User: The target is the bacterial flagellar assembly factor FliW.

Target sequence: MKINTLQFGKLEYDENQIVKFPEGILGFEELKEYLLIKTDNELFYWLTSVDNPNVAFPLIGIRLIDSEFLEKPDSEAFGIVKLDKDPLNITVNLKAPVYINQEIKEGFQTVLDEDKYPVSYQLFKED

Starting minibinder: MMEPLVLTPEERREIQALRVRLEEEFGVDFDPGEVGDVEDEEEFREAMAAAMDALAEVIKEKLQ

In silico complex, binder last:
Amino acid sequence: MKINTLQFGKLEYDENQIVKFPEGILGFEELKEYLLIKTDNELFYWLTSVDNPNVAFPLIGIRLIDSEFLEKPDSEAFGIVKLDKDPLNITVNLKAPVYINQEIKEGFQTVLDEDKYPVSYQLFKED
Amino acid sequence: MMEPLVLTPEERREIQALRVRLEEEFGVDFDPGEVGDVEDEEEFREAMAAAMDALAEVIKEKLQ
């Protein structure tokens, strides 16, 4: 199988690499199938739609920000990163984590009830 | 939960320069989920990778 992505160009992948999101991602609920791609820096991931490869979400592991964040068994919790030209405006969505189980290749996004986790967690501040 | 990572003015400027290039040269709108059409996809990929690597490097340094 092949797709043409903006971030990585042409990617060949096996069907077993597809991470299924039965309920999709908020705002993109019709897109159900993704590739989870770890970048060379090993900190960021790209969650890239196979049906619409122009749709991709940069992810960061939430435990980087909150080491006590409750994850699910066999699943890692990611925050969707909102990029910006000014790094002071870069945020991570901690309110609606994306959970991915790489053993069974399934993921889902949920909205947390806790006030502790903001939608727009600022990753950087100025000195 | 950790505090936001502190950037010096120089670090902010260096990161911003790489990211401004994405907007100016490739028309990147920094809305989540979509990147849009770009004419020179290979050059865009290299610029995006460089911008993401710079962010990752600063994050790793600040977490040490």

Expert: All structures and binding effects here are computed predictions, not experimental measurements.

User: The first variant is L5K+R12K. The binder's Leu5 pairs as a strand with target Leu123 and Lys125 and touches Phe124. Its Arg12, in helix 1, forms salt bridges with target Asp86 and Glu126. Do these mutations weaken binding?

Expert: Yes, predicted binding is far weaker, and no reliable binding arrangement emerges. Lysine probably suits the hydrophobic contact poorly and may not span both acids as arginine does, though either mutation could be responsible.

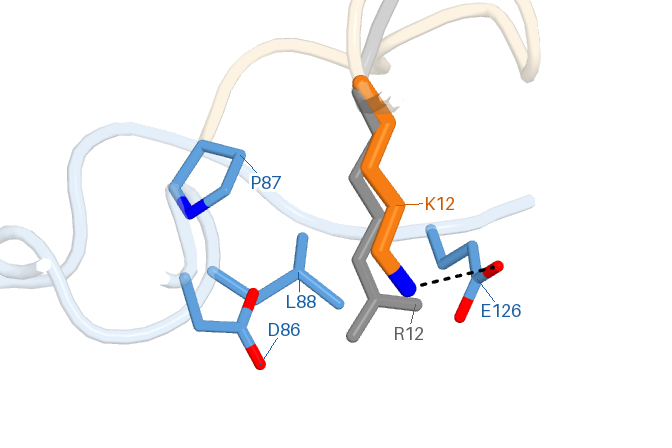
R12K is shown with the old side chain in gray, the new in orange, and target Asp86, Pro87, Leu88 and Glu126 in blue. These views use one predicted model apiece and draw its polar contacts as dashes; some don't hold up in repeat predictions, and the text doesn't count them.

User: M1L+P4F changes the binder's N-terminal loop. Met1 lies against a target patch including Ile65, Leu94, Lys116 and Tyr117, and Pro4 against target Phe124 and Lys125. Does this variant bind less or more avidly than the baseline?

Expert: Less avidly, by prediction. Leu1 reaches only part of the patch, and Phe4 trades target Phe124 for Gln122, suggesting poorer hydrophobic packing.

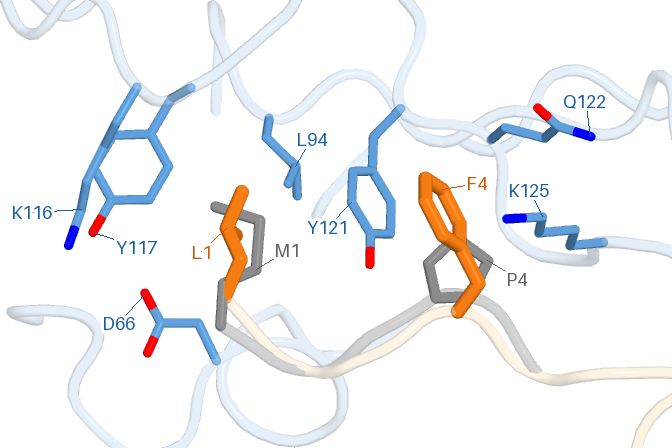
M1L+P4F is shown with target Asp66, Tyr117, Tyr121, Gln122 and Lys125.

User: In the binder's loops, Glu3 only grazes target Tyr121 and Lys125, and Glu34 grazes target Asn54. Is E3D+E34D beneficial, detrimental or neutral?

Expert: Neutral, as modelled, so the baseline stays. The shorter side chains keep their charge and remain peripheral, which probably explains it.

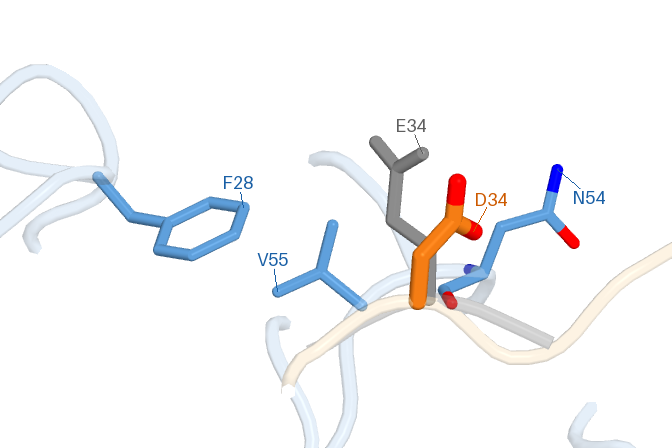
E34D is shown with target Phe28, Asn54 and Val55.

User: Leu7, on the binder's strand, touches target Pro87 and Phe124 and makes backbone hydrogen bonds to Lys125 and Asp127. Ile15, in helix 1, also touches target Pro87. Would L7Y+I15H be a stronger or weaker candidate?

Expert: Much weaker, the predictions suggest. Both new side chains keep their neighbors, but the backbone bond to target Asp127 disappears. Polar rings may fit this hydrophobic spot badly.

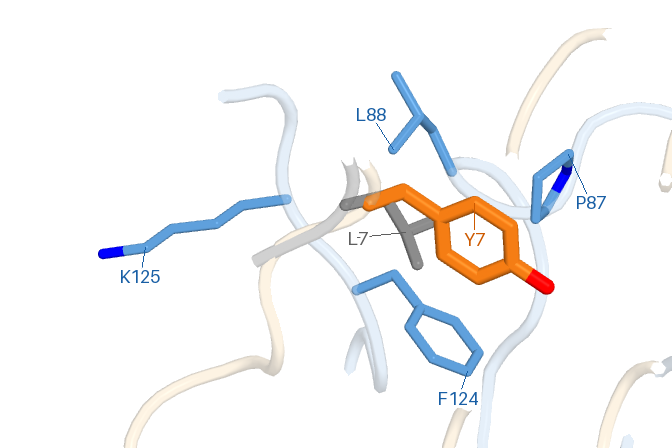
L7Y is shown with target Pro87, Leu88, Phe124 and Lys125.

User: M1S+F30Y replaces the binder's patch-covering Met1 and its loop residue Phe30, which rests on target Leu83, Asp84 and Lys85. Is it harmful or helpful?

Expert: Helpful, by prediction, and it becomes the baseline. Tyr30 keeps the same contacts. Ser1 hardly reaches FliW, but binder Met2 leaves target Ile65 for Asp66, Lys116 and Tyr117, perhaps compensating.

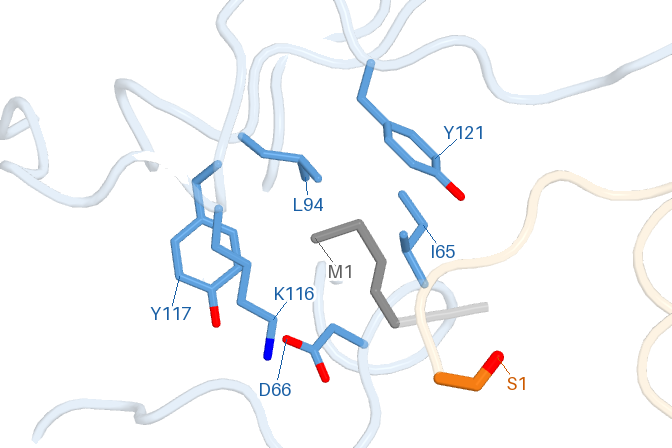
M1S is shown with target Ile65, Asp66, Leu94, Lys116, Tyr117 and Tyr121.

User: In binder helix 1, Gln16 touches target Asp86, while Leu18 has no lasting contact. In helix 2, Leu55 meets target Phe44, Ile90 and Phe124. What happens to binding with Q16A+L18F+L55I?

Expert: It is predicted to fall sharply. Ile55 keeps its partners, but Ala16 loses target Asp86, and binder Arg19 loses its hydrogen bond to target Asp84. The hold on that target loop may loosen.

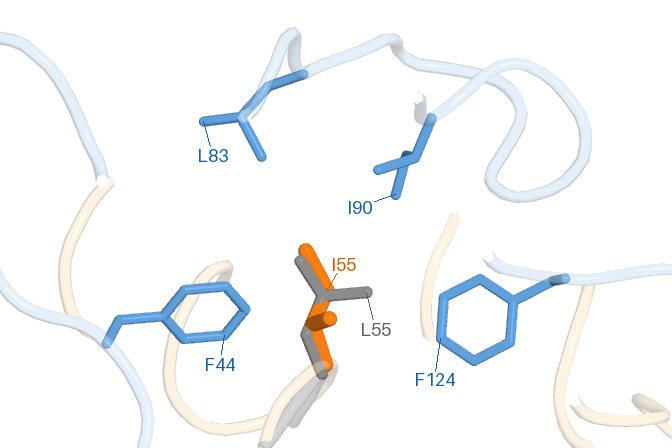
L55I is shown with target Phe44, Leu83, Ile90 and Phe124.

User: Binder Ile15 touches target Pro87, loop residue Val35 touches target Leu6, and Val58 in helix 2 skims target Phe124. Does I15R+V35H+V58I make a weaker binder?

Expert: Yes, far weaker in the predictions, although His35 adds a backbone bond to target Asn54 and Ile58 settles against target Phe124. Placing Arg15's charge against target Pro87 may outweigh those gains.

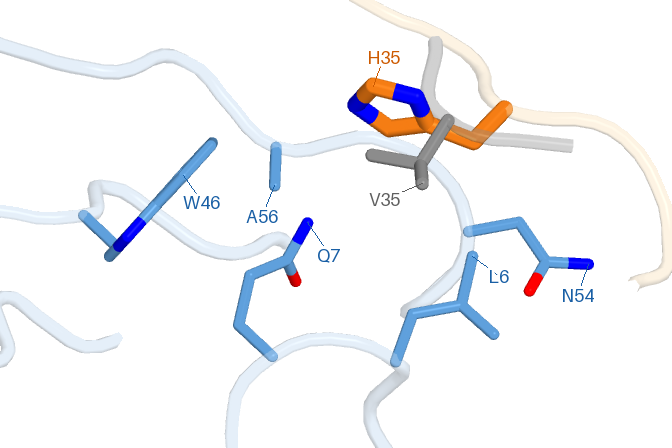
V35H is shown with target Leu6, Gln7, Trp46, Asn54 and Ala56.

User: The binder's Asp31, in a loop, and Ala50, in helix 2, lack stable target contacts, while Glu34 brushes target Asn54. Does D31E+E34H+A50E bind less or more avidly?

Expert: More avidly, as computed, and all three mutations join the baseline. Glu31 forms a salt bridge with target Lys82, while His34 and Glu50 make no consistent contact. Glutamate's longer reach may help, but its effect isn't isolated.

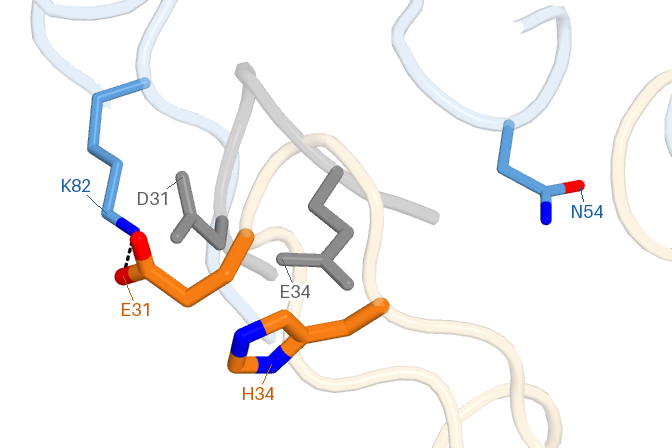
D31E+E34H is shown with target Asn54 and Lys82.

User: I15L+P32K+L55I changes binder Ile15 beside target Pro87, loop residue Pro32 against target Phe28 and Phe57, and Leu55 among target Phe44, Ile90 and Phe124. Is it beneficial, detrimental or neutral?

Expert: Neutral, by prediction, so it isn't kept. Leu15 preserves its contact, Lys32 leaves the surface, and Ile55 loses target Ile90. The contacts don't explain why these losses cost so little.

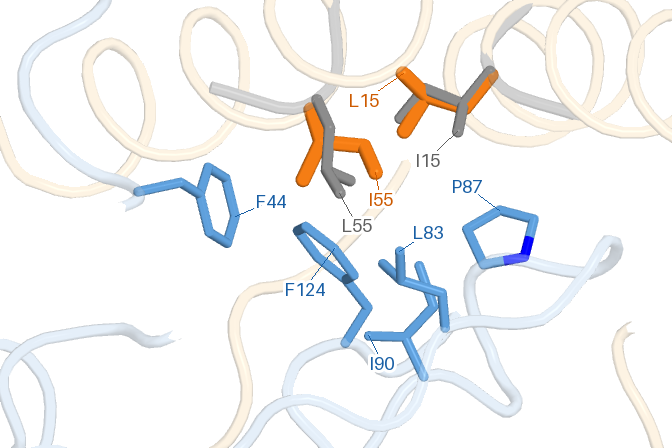
I15L+L55I is shown with target Phe44, Pro87, Ile90 and Phe124.

User: Binder Leu7 sits against target Pro87 and Phe124, while loop residues Val35 and Val38 now touch target Asn54 and Leu6, respectively. Would L7F+V35Q+V38L be a stronger or weaker candidate?

Expert: Much weaker, as modelled. Phe7 adds target Leu88 and Gln35 keeps its partner, but binder Leu38 and Glu41 both lose target Leu6. That loss, or crowding by the ring, could be the cause.

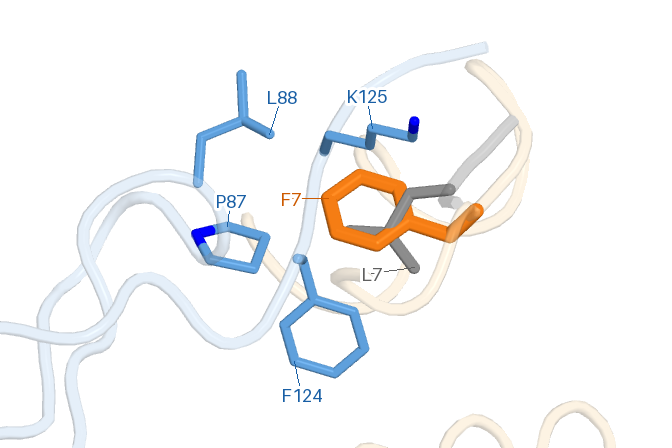
L7F is shown with target Pro87, Leu88, Phe124 and Lys125.

User: Binder Arg12 bridges target Asp86 and Glu126, Gln16 touches that same aspartate, and Glu41 in helix 2 touches target Leu6. Is R12D+Q16V+E41L harmful or helpful?

Expert: Very harmful, the predictions indicate. Val16 shifts to target Pro87, and Leu41 loses contact. Asp12 forfeits both salt bridges and puts a negative charge near target Asp86, making repulsion a likely contributor.

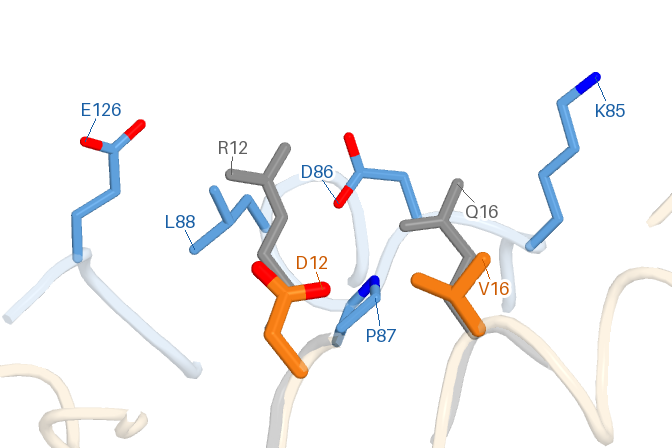
R12D+Q16V is shown with target Asp86, Pro87 and Glu126.

User: L7I+P32K changes binder Leu7, against target Pro87 and Phe124, and binder Pro32, against target Phe28 and Phe57. What happens to binding?

Expert: It is predicted to rise, and this becomes the baseline. Ile7 keeps the backbone pairing and adds target Leu88, while Lys32 loses contact and binder Glu31 loses its salt bridge. Isoleucine's preference for strands may help, though neither mutation is tried alone.

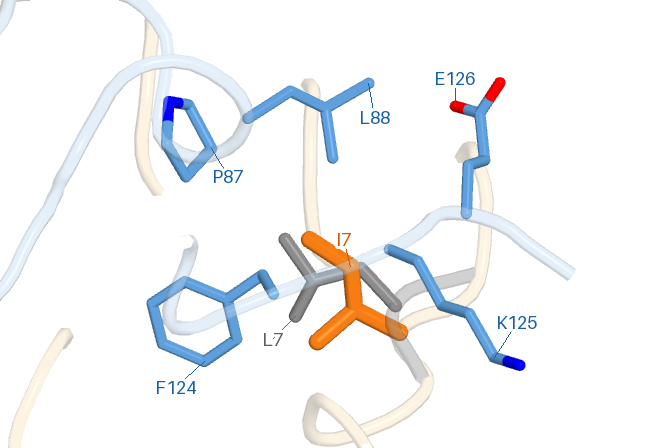
L7I is shown with target Pro87, Leu88, Phe124 and Lys125.

User: Arg19, in binder helix 1, touches target Leu83 and Lys85 and hydrogen-bonds to Asp84's backbone. Arg45, in helix 2, lies along target Leu6 through Gly9. Does R19E+R45Y weaken binding?

Expert: Yes, predicted binding is weaker. Tyr45 covers the same stretch, but Glu19 retains only target Lys85. Its side chain cannot donate that hydrogen bond, and its charge may be unwelcome near the target's aspartates.

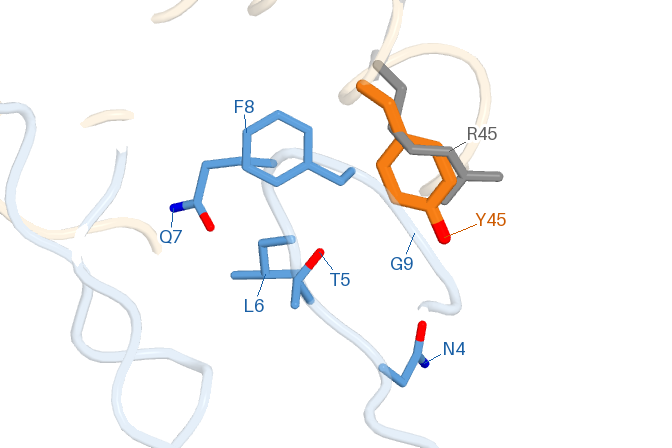
R45Y is shown with target Leu6, Gln7, Phe8 and Gly9.

User: Binder Tyr30 now rests on target Asp84 and Lys85, and binder Val35 on target Leu6. Does Y30F+V35P bind less or more avidly?

Expert: Less avidly, as computed. Both positions keep their partners, and Phe30 gains target Leu83 as binder Arg19 loses it, so contacts explain little. The missing hydroxyl or proline's backbone constraint might matter.

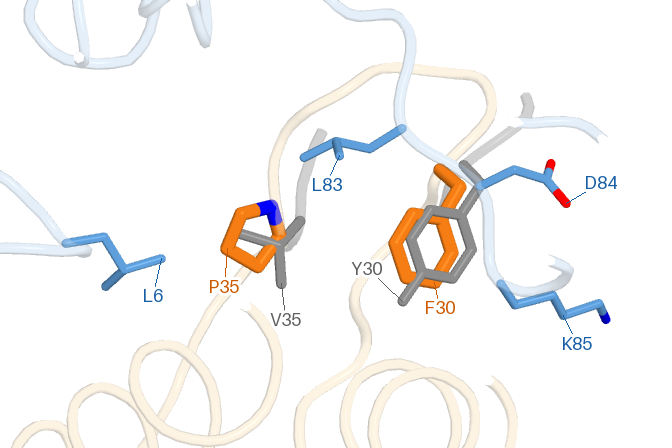
Y30F+V35P is shown with target Leu6, Leu83, Asp84 and Lys85.

User: I7L+R19L changes binder Ile7, against target Pro87, Leu88 and Phe124, and binder Arg19, along target Leu83 through Lys85. Is it beneficial, detrimental or neutral?

Expert: Neutral in the predictions, so the baseline stands. Leu7 loses target Leu88, while Leu19 touches target Lys85 and Pro87. New hydrophobic packing may offset arginine's lost hydrogen bond.

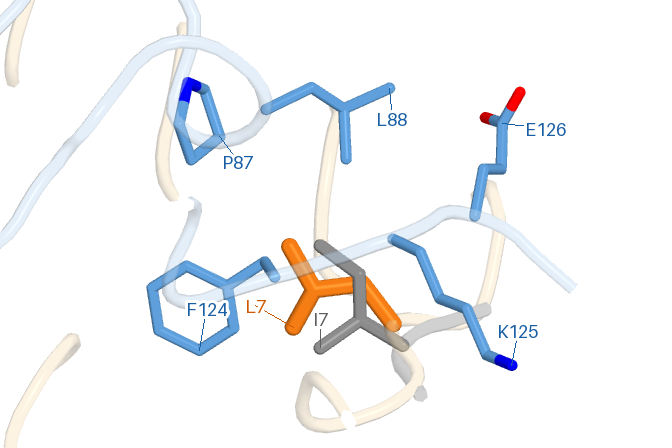
I7L is shown with target Pro87, Leu88, Phe124 and Lys125.

User: Binder Met2 covers target Asp66, Lys116, Tyr117 and Tyr121. Binder Ile7 pairs with target Lys125 and Asp127, and Glu23 in helix 1 forms a salt bridge with target Lys85. Would M2Q+I7Q+E23R be a stronger or weaker candidate?

Expert: Far weaker, by prediction, with no dependable structure from which to read contacts. Making two hydrophobic anchors polar and facing a lysine with arginine could each contribute.

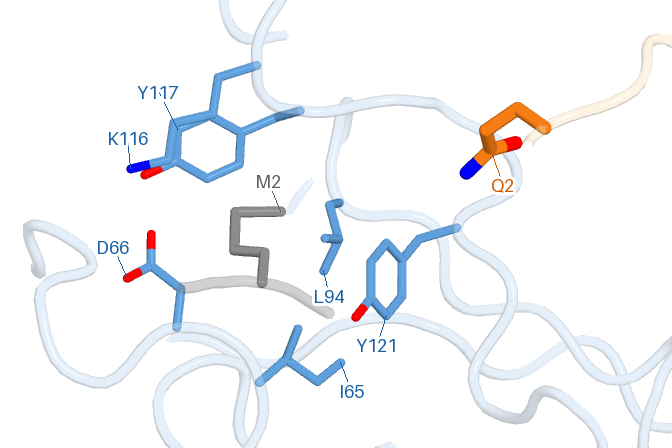
M2Q is shown laid onto the baseline's pose, with target Asp66, Lys116, Tyr117 and Tyr121.

User: Which design ranks best overall?

Expert: The one carrying M1S+L7I+F30Y+D31E+P32K+E34H+A50E. It is predicted to bind far better than the start, with a confidently modelled interface.

Its sequence: SMEPLVITPEERREIQALRVRLEEEFGVDYEKGHVGDVEDEEEFREAMAEAMDALAEVIKEKLQ

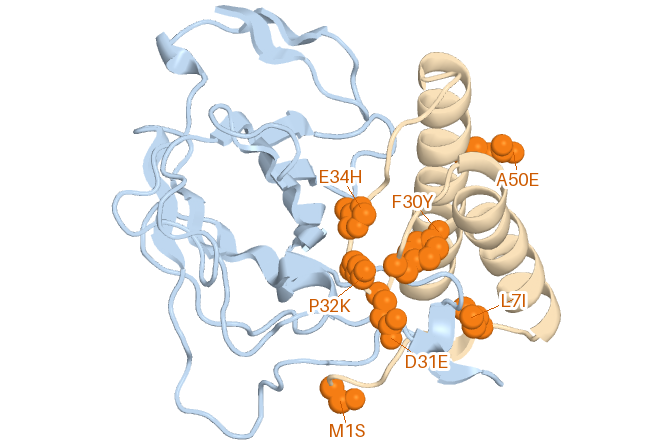
The final complex is shown with FliW in pale blue, the binder in pale orange, and side chains differing from the start as orange spheres.

User: What does FliW want from a binder?

Expert: The predictions favor a binder strand paired with target Leu123 through Asp127, carrying leucine at position 5 and isoleucine or leucine at 7. Around target Leu83 through Leu88, they favor binder Arg12 for salt bridges, an aliphatic residue at 15, arginine or leucine at 19, an acid at 23, and an aromatic ring, possibly best tyrosine, at 30.

Binder Met2 covers the patch around target Tyr117, while binder Val35, Val38 and Arg45 meet target Leu6. Hydrophobic Met52, Leu55 and Ile59 in helix 2 cover target Phe44, though of these only position 55 is varied.

The predictions disfavor aromatic or polar residues at binder position 7, polar ones at 15, acids at 12 or 19, and proline at 35. Because every variant combines mutations, these position-level preferences remain inferences.